# A three-helix minibinder against a transposase dimerisation domain

The binder covered one face of a long, largely nonpolar helix in a Tn5 transposase dimerisation domain-containing protein from Burkholderiales, along with a nearby loop and a more polar patch beside it. All structures and outcomes described here were computed, and none was checked by experiment.

Target sequence: MHCDGNLDRFVRATALFAVIAWRILYATLLARADADPSCEVLLQPVEWQALYSHTHGTTKSPKQIPSLGQAVLWISMLGGYLNRKHDHPPGPTVMWRGFLILHEITKMYRLFRQNE

Starting binder: DDEKEDAREFLKILFENMREYGITIQTVFDAADYAYSDDEDEEKMKTAGRNAMKILIIIVLSIAKFLAAKAARAQ

Predicted structure:
Amino acid sequence: MHCDGNLDRFVRATALFAVIAWRILYATLLARADADPSCEVLLQPVEWQALYSHTHGTTKSPKQIPSLGQAVLWISMLGGYLNRKHDHPPGPTVMWRGFLILHEITKMYRLFRQNE
Amino acid sequence: DDEKEDAREFLKILFENMREYGITIQTVFDAADYAYSDDEDEEKMKTAGRNAMKILIIIVLSIAKFLAAKAARAQ
């Protein structure tokens, strides 16, 4: 049975926004509490792999899974955070933009992996 | 420090609410997988919708509970 296309798009958009909102809250709180854990507490393997590849301009995987703090920083930079000496920590708007961009680069990364 | 302790308290509230609604980190990953896919399966859509609404409710409740707790301590 095929669902209504408009309803499916709404549910899909809602799921994306719920995930991003949750990740911003969780990432912000966890990074402030303890940034040392593996980024896999926040991201699926394909997501941090896509993030790493985009950030470093490489298809090579790192030897170690990036830390939560590293991933949060890279996501913020996707969203426009300049990471300068006197900058305030990245805020929700920058993180929201960063997670939206991460979603798009991960979609492209999945297609790349499928067509290898 | 106070910022670290606030973050830990907020995380405790967040995970307590997640447990109450039956939402795990894997549930969030599954919702992300649906968002990435072009899958039009009606049952997957219904599951993703229910989980997305629970996640949004959990966020709102956790923020509200944390802010209420913080306001009570300031009194």
């Amino acid at each position: 049975m095929h669902c209504d296309g408009n309803l499916d798009r709404f549910v899909r958009a809602t799921a994306l926004f719920a995930v991003i909102a949750w990740r911003i809250l969780y990432a912000t709180l966890l990074a402030r509490a303890d940034a040392d854990p593996s980024c896999e507490v926040l991201l699926q393997p394909v997501e941090w792999q896509a993030l790493y590849s985009h950030t470093h301009g490489t298809t090579k995987s790192p030897k170690q899974i990036p830390s939560l703090g590293q991933a949060v920083l890279w996501i913020s930079m996707l969203g426009g955070y300049l990471n300068r000496k006197h900058d305030h920590p990245p805020g929700p708007t920058v993180m929201w933009r960063g997670f939206l961009i991460l979603h798009e680069i991960t979609k492209m990364y999945r297609l790349f992996r499928q067509n290898e | 420090d106070d910022e670290k302790e606030d973050a830990r308290e907020f995380l405790k509230i967040l995970f307590e609410n997640m447990r109450e609604y039956g939402i795990t980190i894997q549930t969030v990953f599954d919702a992300a997988d649906y968002a990435y896919s072009d899958d039009e399966d009606e049952e997957k859509m219904k599951t993703a919708g229910r989980n997305a609404m629970k996640i949004l409710i959990i966020i709102v409740l956790s923020i509200a509970k944390f802010l209420a707790a913080k306001a009570a301590r300031a009194q």

Each variant carried binder mutations chosen by a script and was compared with its parent, the current lead.

## Helix 2 and its neighbours

D33S/L56A ranked far worse than the starting design and could not be placed reliably on the target. Binder Asp33 had hydrogen-bonded to target Gln44 and formed a salt bridge with Arg110, while Leu56 had rested on target Ala18. Losing either the charge or the nonpolar bulk could have been responsible.

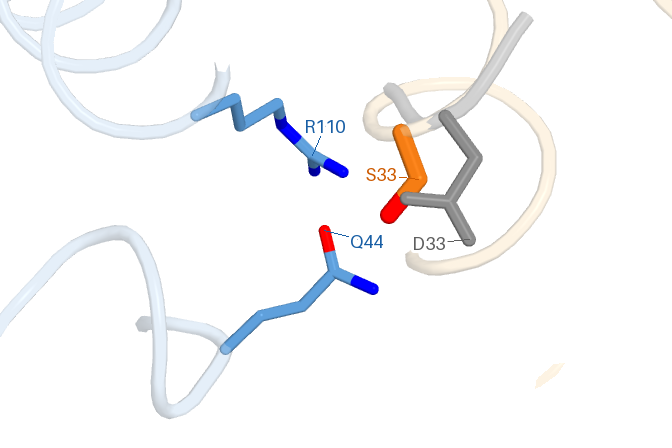
D33S, overlaid on the earlier pose near target Gln44 and Arg110, with the old side chain gray, the new one orange and target residues blue. In every panel, a dashed line is a polar contact in that particular model; the description keeps to bonds found in a majority of the models.

M18V/V28S/D33E was predicted to destabilize the complex severely, leaving no dependable binding geometry. Binder Met18 and Val28 had both lain against target Trp22, with Val28 also reaching Val19. Glutamate preserved the charge at position 33, so its extra length or poorer coverage of the tryptophan may have mattered.

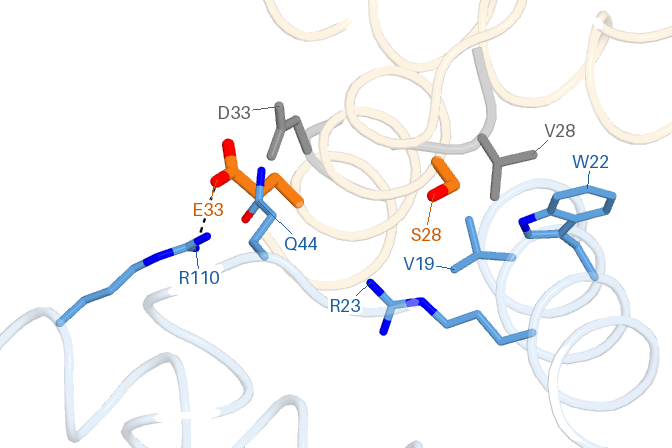
D33E and V28S with target Val19, Trp22, Gln44 and Arg110.

For L11Y/Y34F/A52I, the modelled interface deteriorated sharply and the binder's position became uncertain. Binder Leu11 had nestled among target Tyr26, Leu29 and Leu30, and Ala52 against target Thr14 and Ala15, where larger side chains may not have fitted. Y34F also removed the hydroxyl that could bond to target Asp8.

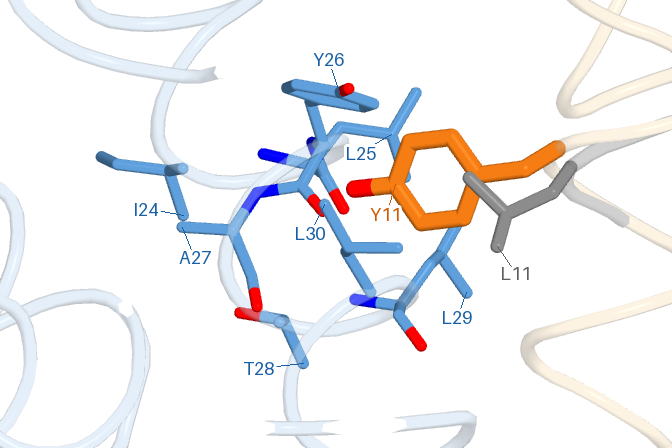
L11Y, overlaid on the earlier pose near target Tyr26, Leu29 and Leu30.

With F10H/Y34Q/Y36F, computed binding went up, and this variant became the current lead. Binder His10 kept contact with target Leu29 but not Leu25, and Gln34 gave up the tyrosine's contacts with target Asp8 and Arg12. Phe36, lacking the hydroxyl that had bonded to target Glu47, lay against Arg12, Leu16 and His103. Elsewhere, binder Ala7 and Arg8 gained contacts with target Ala33. The changes at the mutated sites were mostly losses and did not explain the improvement.

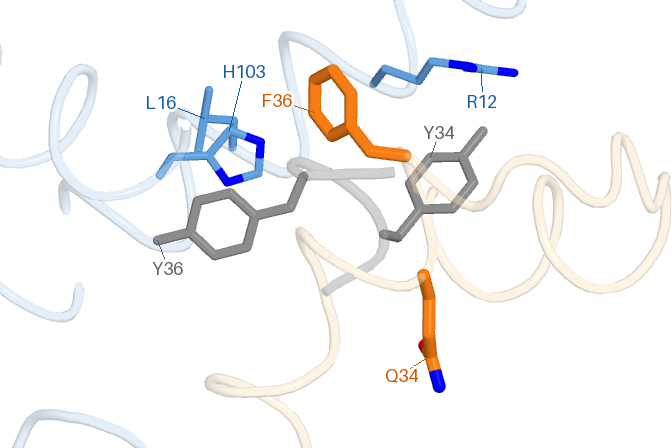
Y36F and Y34Q near target Arg12, Leu16 and His103, with the old binder overlaid on the new pose.

R8K/M18L/D33H ranked much worse, with no trustworthy placement. Binder Arg8 had bonded to the backbone of target Ala33, Met18 had covered target Trp22, and Asp33 had paired with target Arg110. Histidine could not supply that negative charge, although its effect was not isolated.

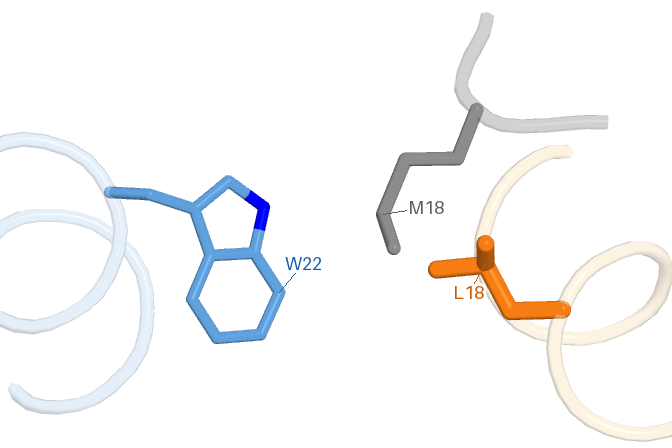
M18L, overlaid on the earlier pose beside target Trp22.

## The target's Glu40 to Gln44 segment

I25K/Q34Y was predicted to stabilize the complex, and both mutations were carried forward. Whereas binder Ile25 had touched target Trp22, Lys25 lay against target Val41 and bonded to the Glu40 backbone, an arrangement suited to a long chain tipped with an amine. The restored Tyr34 bonded to target Asp8 and contacted Val11 and Arg12. Either mutation could have supplied the gain.

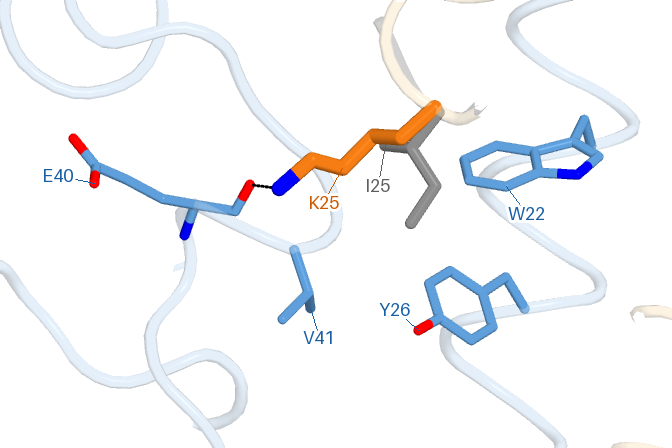
I25K with target Trp22, Tyr26, Glu40 and Val41.

After F29I/A35I/A48F, computed binding went down steeply and no credible complex emerged. Binder Phe29 had spread across target Leu42, Leu43 and Gln44, which isoleucine might have covered less well. Binder Ala35 had touched target Leu16 and Ala48 had grazed target Val11, so crowding by their replacements was also possible.

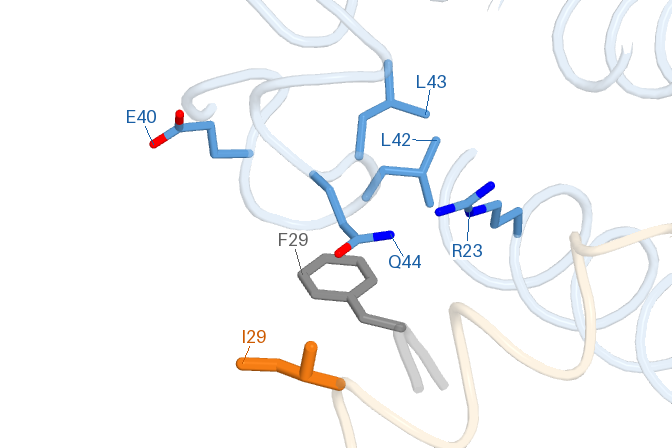
F29I, overlaid on the earlier pose near target Leu42, Leu43 and Gln44.

## The long target helix and the polar patch

A31V/F36Y/M45R improved the modelled interface and became the current lead. Binder Val31 sat against target Ala15 and Val19, nonpolar residues that alanine had scarcely reached. Tyr36 retained the ring's contacts with target Glu47, His103, Thr106, Lys107 and Arg110, adding a hydrogen bond to Glu47. Arg45 lost methionine's contact with target Cys3 but stayed against Leu7, Asp8 and Val11 and formed a salt bridge with Asp8. All three changes were plausible contributors.

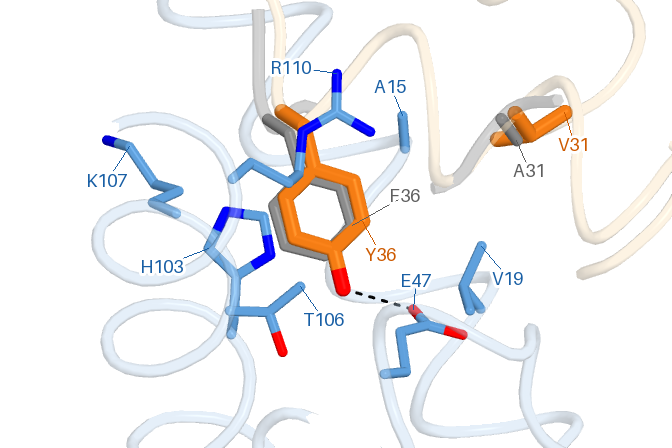
F36Y and A31V with target Ala15, Val19, Glu47, His103 and Arg110.

L14K/A32K/R45Y was predicted to destabilize the complex greatly, and its geometry was unresolved. Binder Leu14 and Ala32 had faced target Leu25 and Val19, respectively, nonpolar sites where burying a lysine would probably be costly. Tyr45 also lacked the charge that had paired with target Asp8.

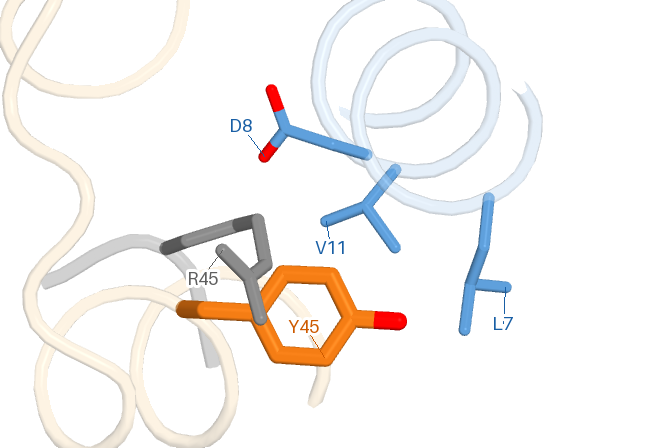
R45Y with target Leu7, Asp8 and Val11.

L14M/Y36Q/S37G ranked about level with the current lead, which was retained. Binder Met14 kept contact with target Leu25 and added Tyr26, while Gly37 preserved a backbone hydrogen bond to target Arg12. Gln36 lost target Glu47 but bonded to His103 and Arg110, perhaps compensating for the missing ring.

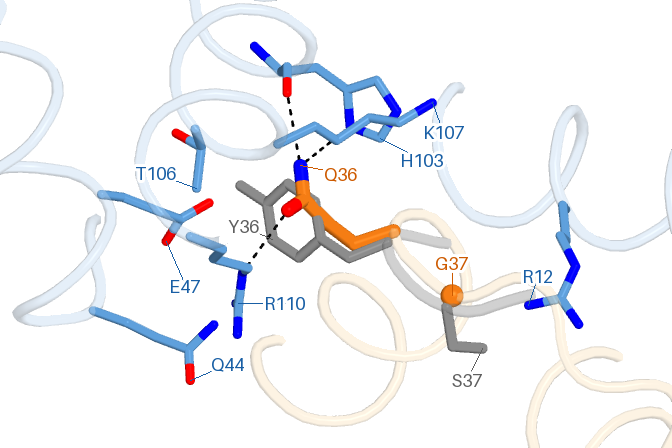
Y36Q and S37G with target Arg12, Glu47, His103 and Arg110.

Computed binding went down with K4L/F29Y/M53L. Binder Leu4 lost lysine's salt bridge to target Asp34, while position 53 had little target contact before or after. Tyr29 left target Leu42 and bonded to the Glu40 backbone, as binder Lys25 lost its own bond there. The new hydroxyl may therefore have only exchanged one interaction for another.

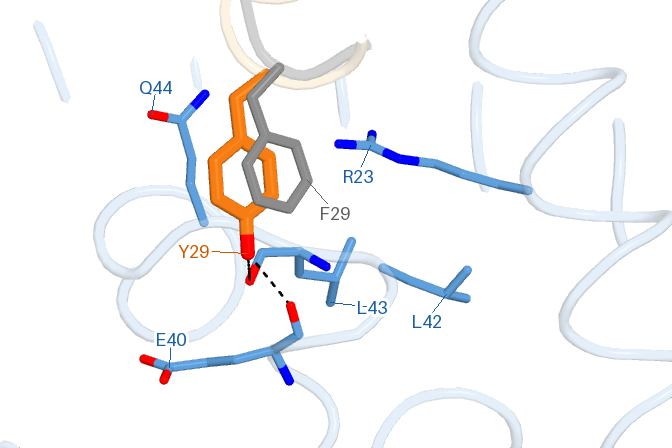
F29Y with target Glu40, Leu42, Leu43 and Gln44.

Y36E/R45M left computed binding essentially unchanged and was not adopted. Binder Glu36 formed a salt bridge with target Arg110 but approached the like-charged Glu47, effects that may have cancelled. Met45 gave up the salt bridge while still lying against target Leu7, Asp8 and Val11.

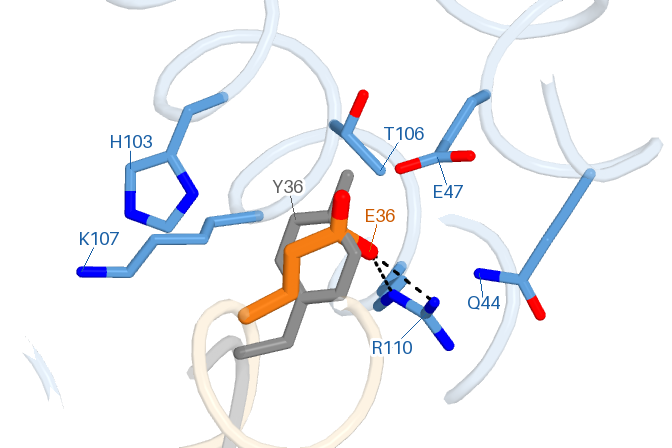
Y36E with target Glu47, His103, Thr106 and Arg110.

## The centre of the interface and its flanks

The modelled interface deteriorated greatly with V28W/D33K/A35L. Binder Trp28 kept contact with target Trp22 but lost Val19, as did binder Ala32 in the case of Val19. Lys33 lost the hydrogen bond to target Gln44, while Leu35 reached beyond target Leu16 to Arg12 and Ala15. Added bulk may have displaced helix 2, and the charge reversal near target Arg110 may also have hurt.

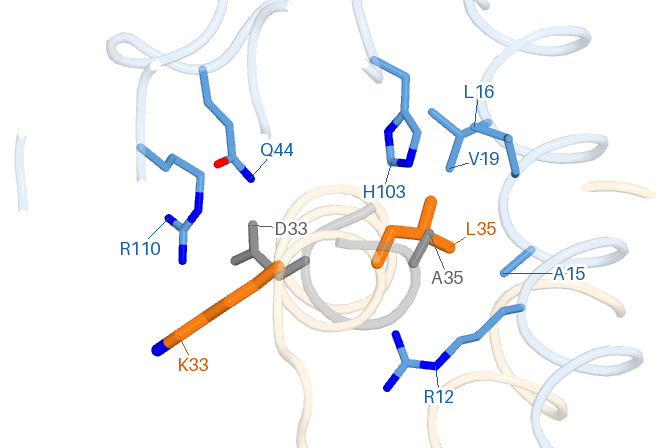
A35L and D33K with target Arg12, Ala15, Leu16, Gln44 and Arg110.

L11I/F29G ranked worse. Binder Ile11 held on to target Leu29 and Leu30 but not Tyr26. Gly29 made a backbone hydrogen bond to target Gln44 in place of the ring's broad contact, and Lys25 shifted from target Glu40 and Val41 to Trp22. Reduced nonpolar coverage was a likely cause.

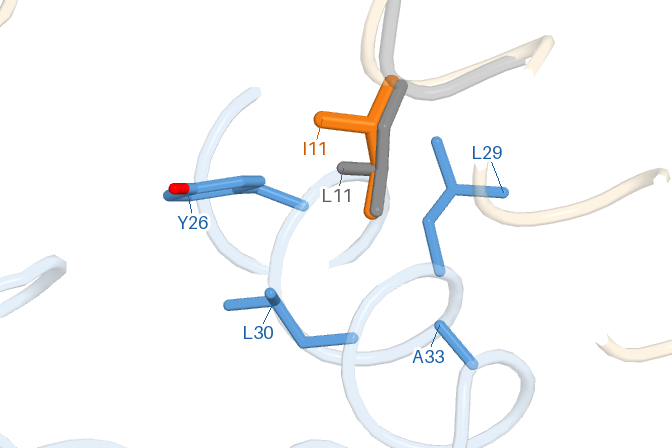
L11I with target Tyr26, Leu29 and Leu30.

K25Y/V31A/Y34K sent computed binding far down, and the binder found no reliable orientation. Binder Lys25 had bonded to the target Glu40 backbone, Val31 had met target Ala15 and Val19, and Tyr34 had covered target Val11 and Arg12. Earlier leads had tolerated Ala31, which cast more suspicion on the other mutations.

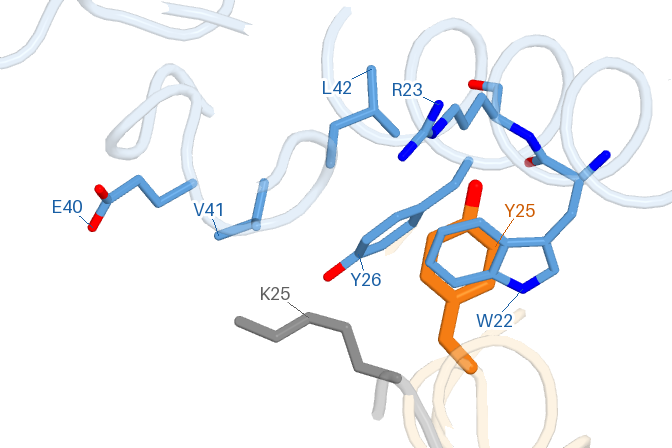
K25Y, overlaid on the earlier pose near target Trp22, Glu40 and Val41.

Y36M/D38E/R45M made no appreciable difference to the ranking, and the current lead stood. Binder Met36 lost the hydrogen bond to target Glu47 and the contact with Arg110 but covered the rest of that patch. Like aspartate, Glu38 only brushed target Arg12. Met45 again retained its neighbours without the salt bridge, suggesting that this charge pair was dispensable.

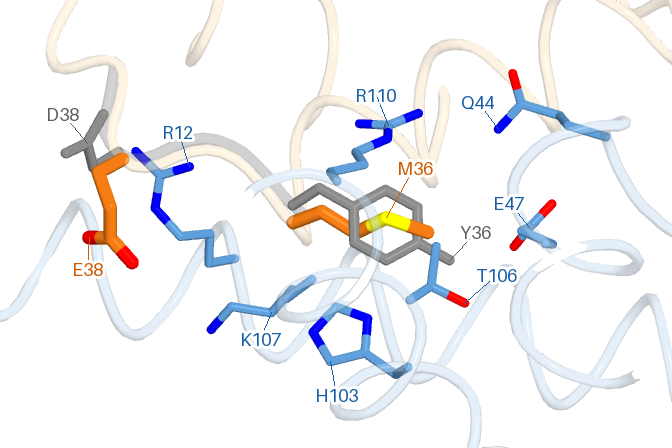
Y36M and D38E with target Arg12, Glu47, His103, Thr106 and Lys107.

## The complete interface

The best design was the A31V/F36Y/M45R variant, which ranked far better than the start and had a confidently predicted interface. Because Tyr34 and Tyr36 had been restored, its net mutations were F10H/I25K/A31V/M45R.

Final binder: DDEKEDAREHLKILFENMREYGITKQTVFDVADYAYSDDEDEEKRKTAGRNAMKILIIIVLSIAKFLAAKAARAQ

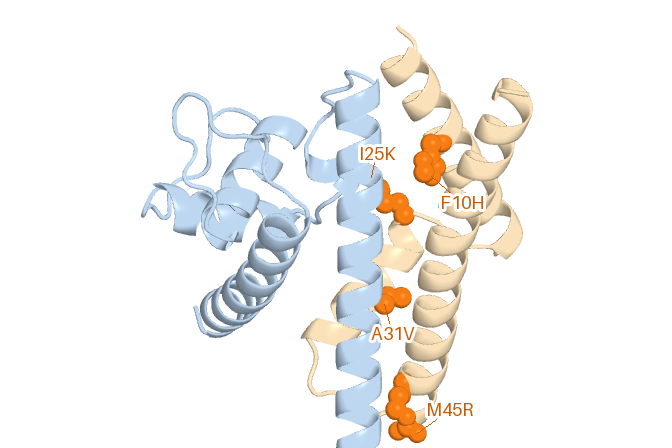
The final complex, with the target pale blue, the binder pale orange and side chains that differ from the start as orange spheres.

The predictions favored a closely fitted nonpolar face along the target helix from Ala15 to Leu30, centred on Trp22. Binder Leu11, Leu14, Phe15, Met18, Val28, Val31, Ile55, Leu56 and Ile59 supplied it, with small alanines at 32, 35 and 52. Around that face, they favored Phe29 over target Leu42 to Gln44, Asp33 beside target Gln44, Lys25 reaching the target Glu40 backbone, and Tyr34 against target Val11 and Arg12. Binder position 36 accepted tyrosine, glutamine, glutamate or methionine, and position 45 either arginine or methionine.

The predictions disfavored variants that replaced binder Asp33 or Phe29, put charge at 14 and 32, or added bulk at 11, 28, 35, 48 or 52. Since mutations always came in groups, each single-position preference remained an inference.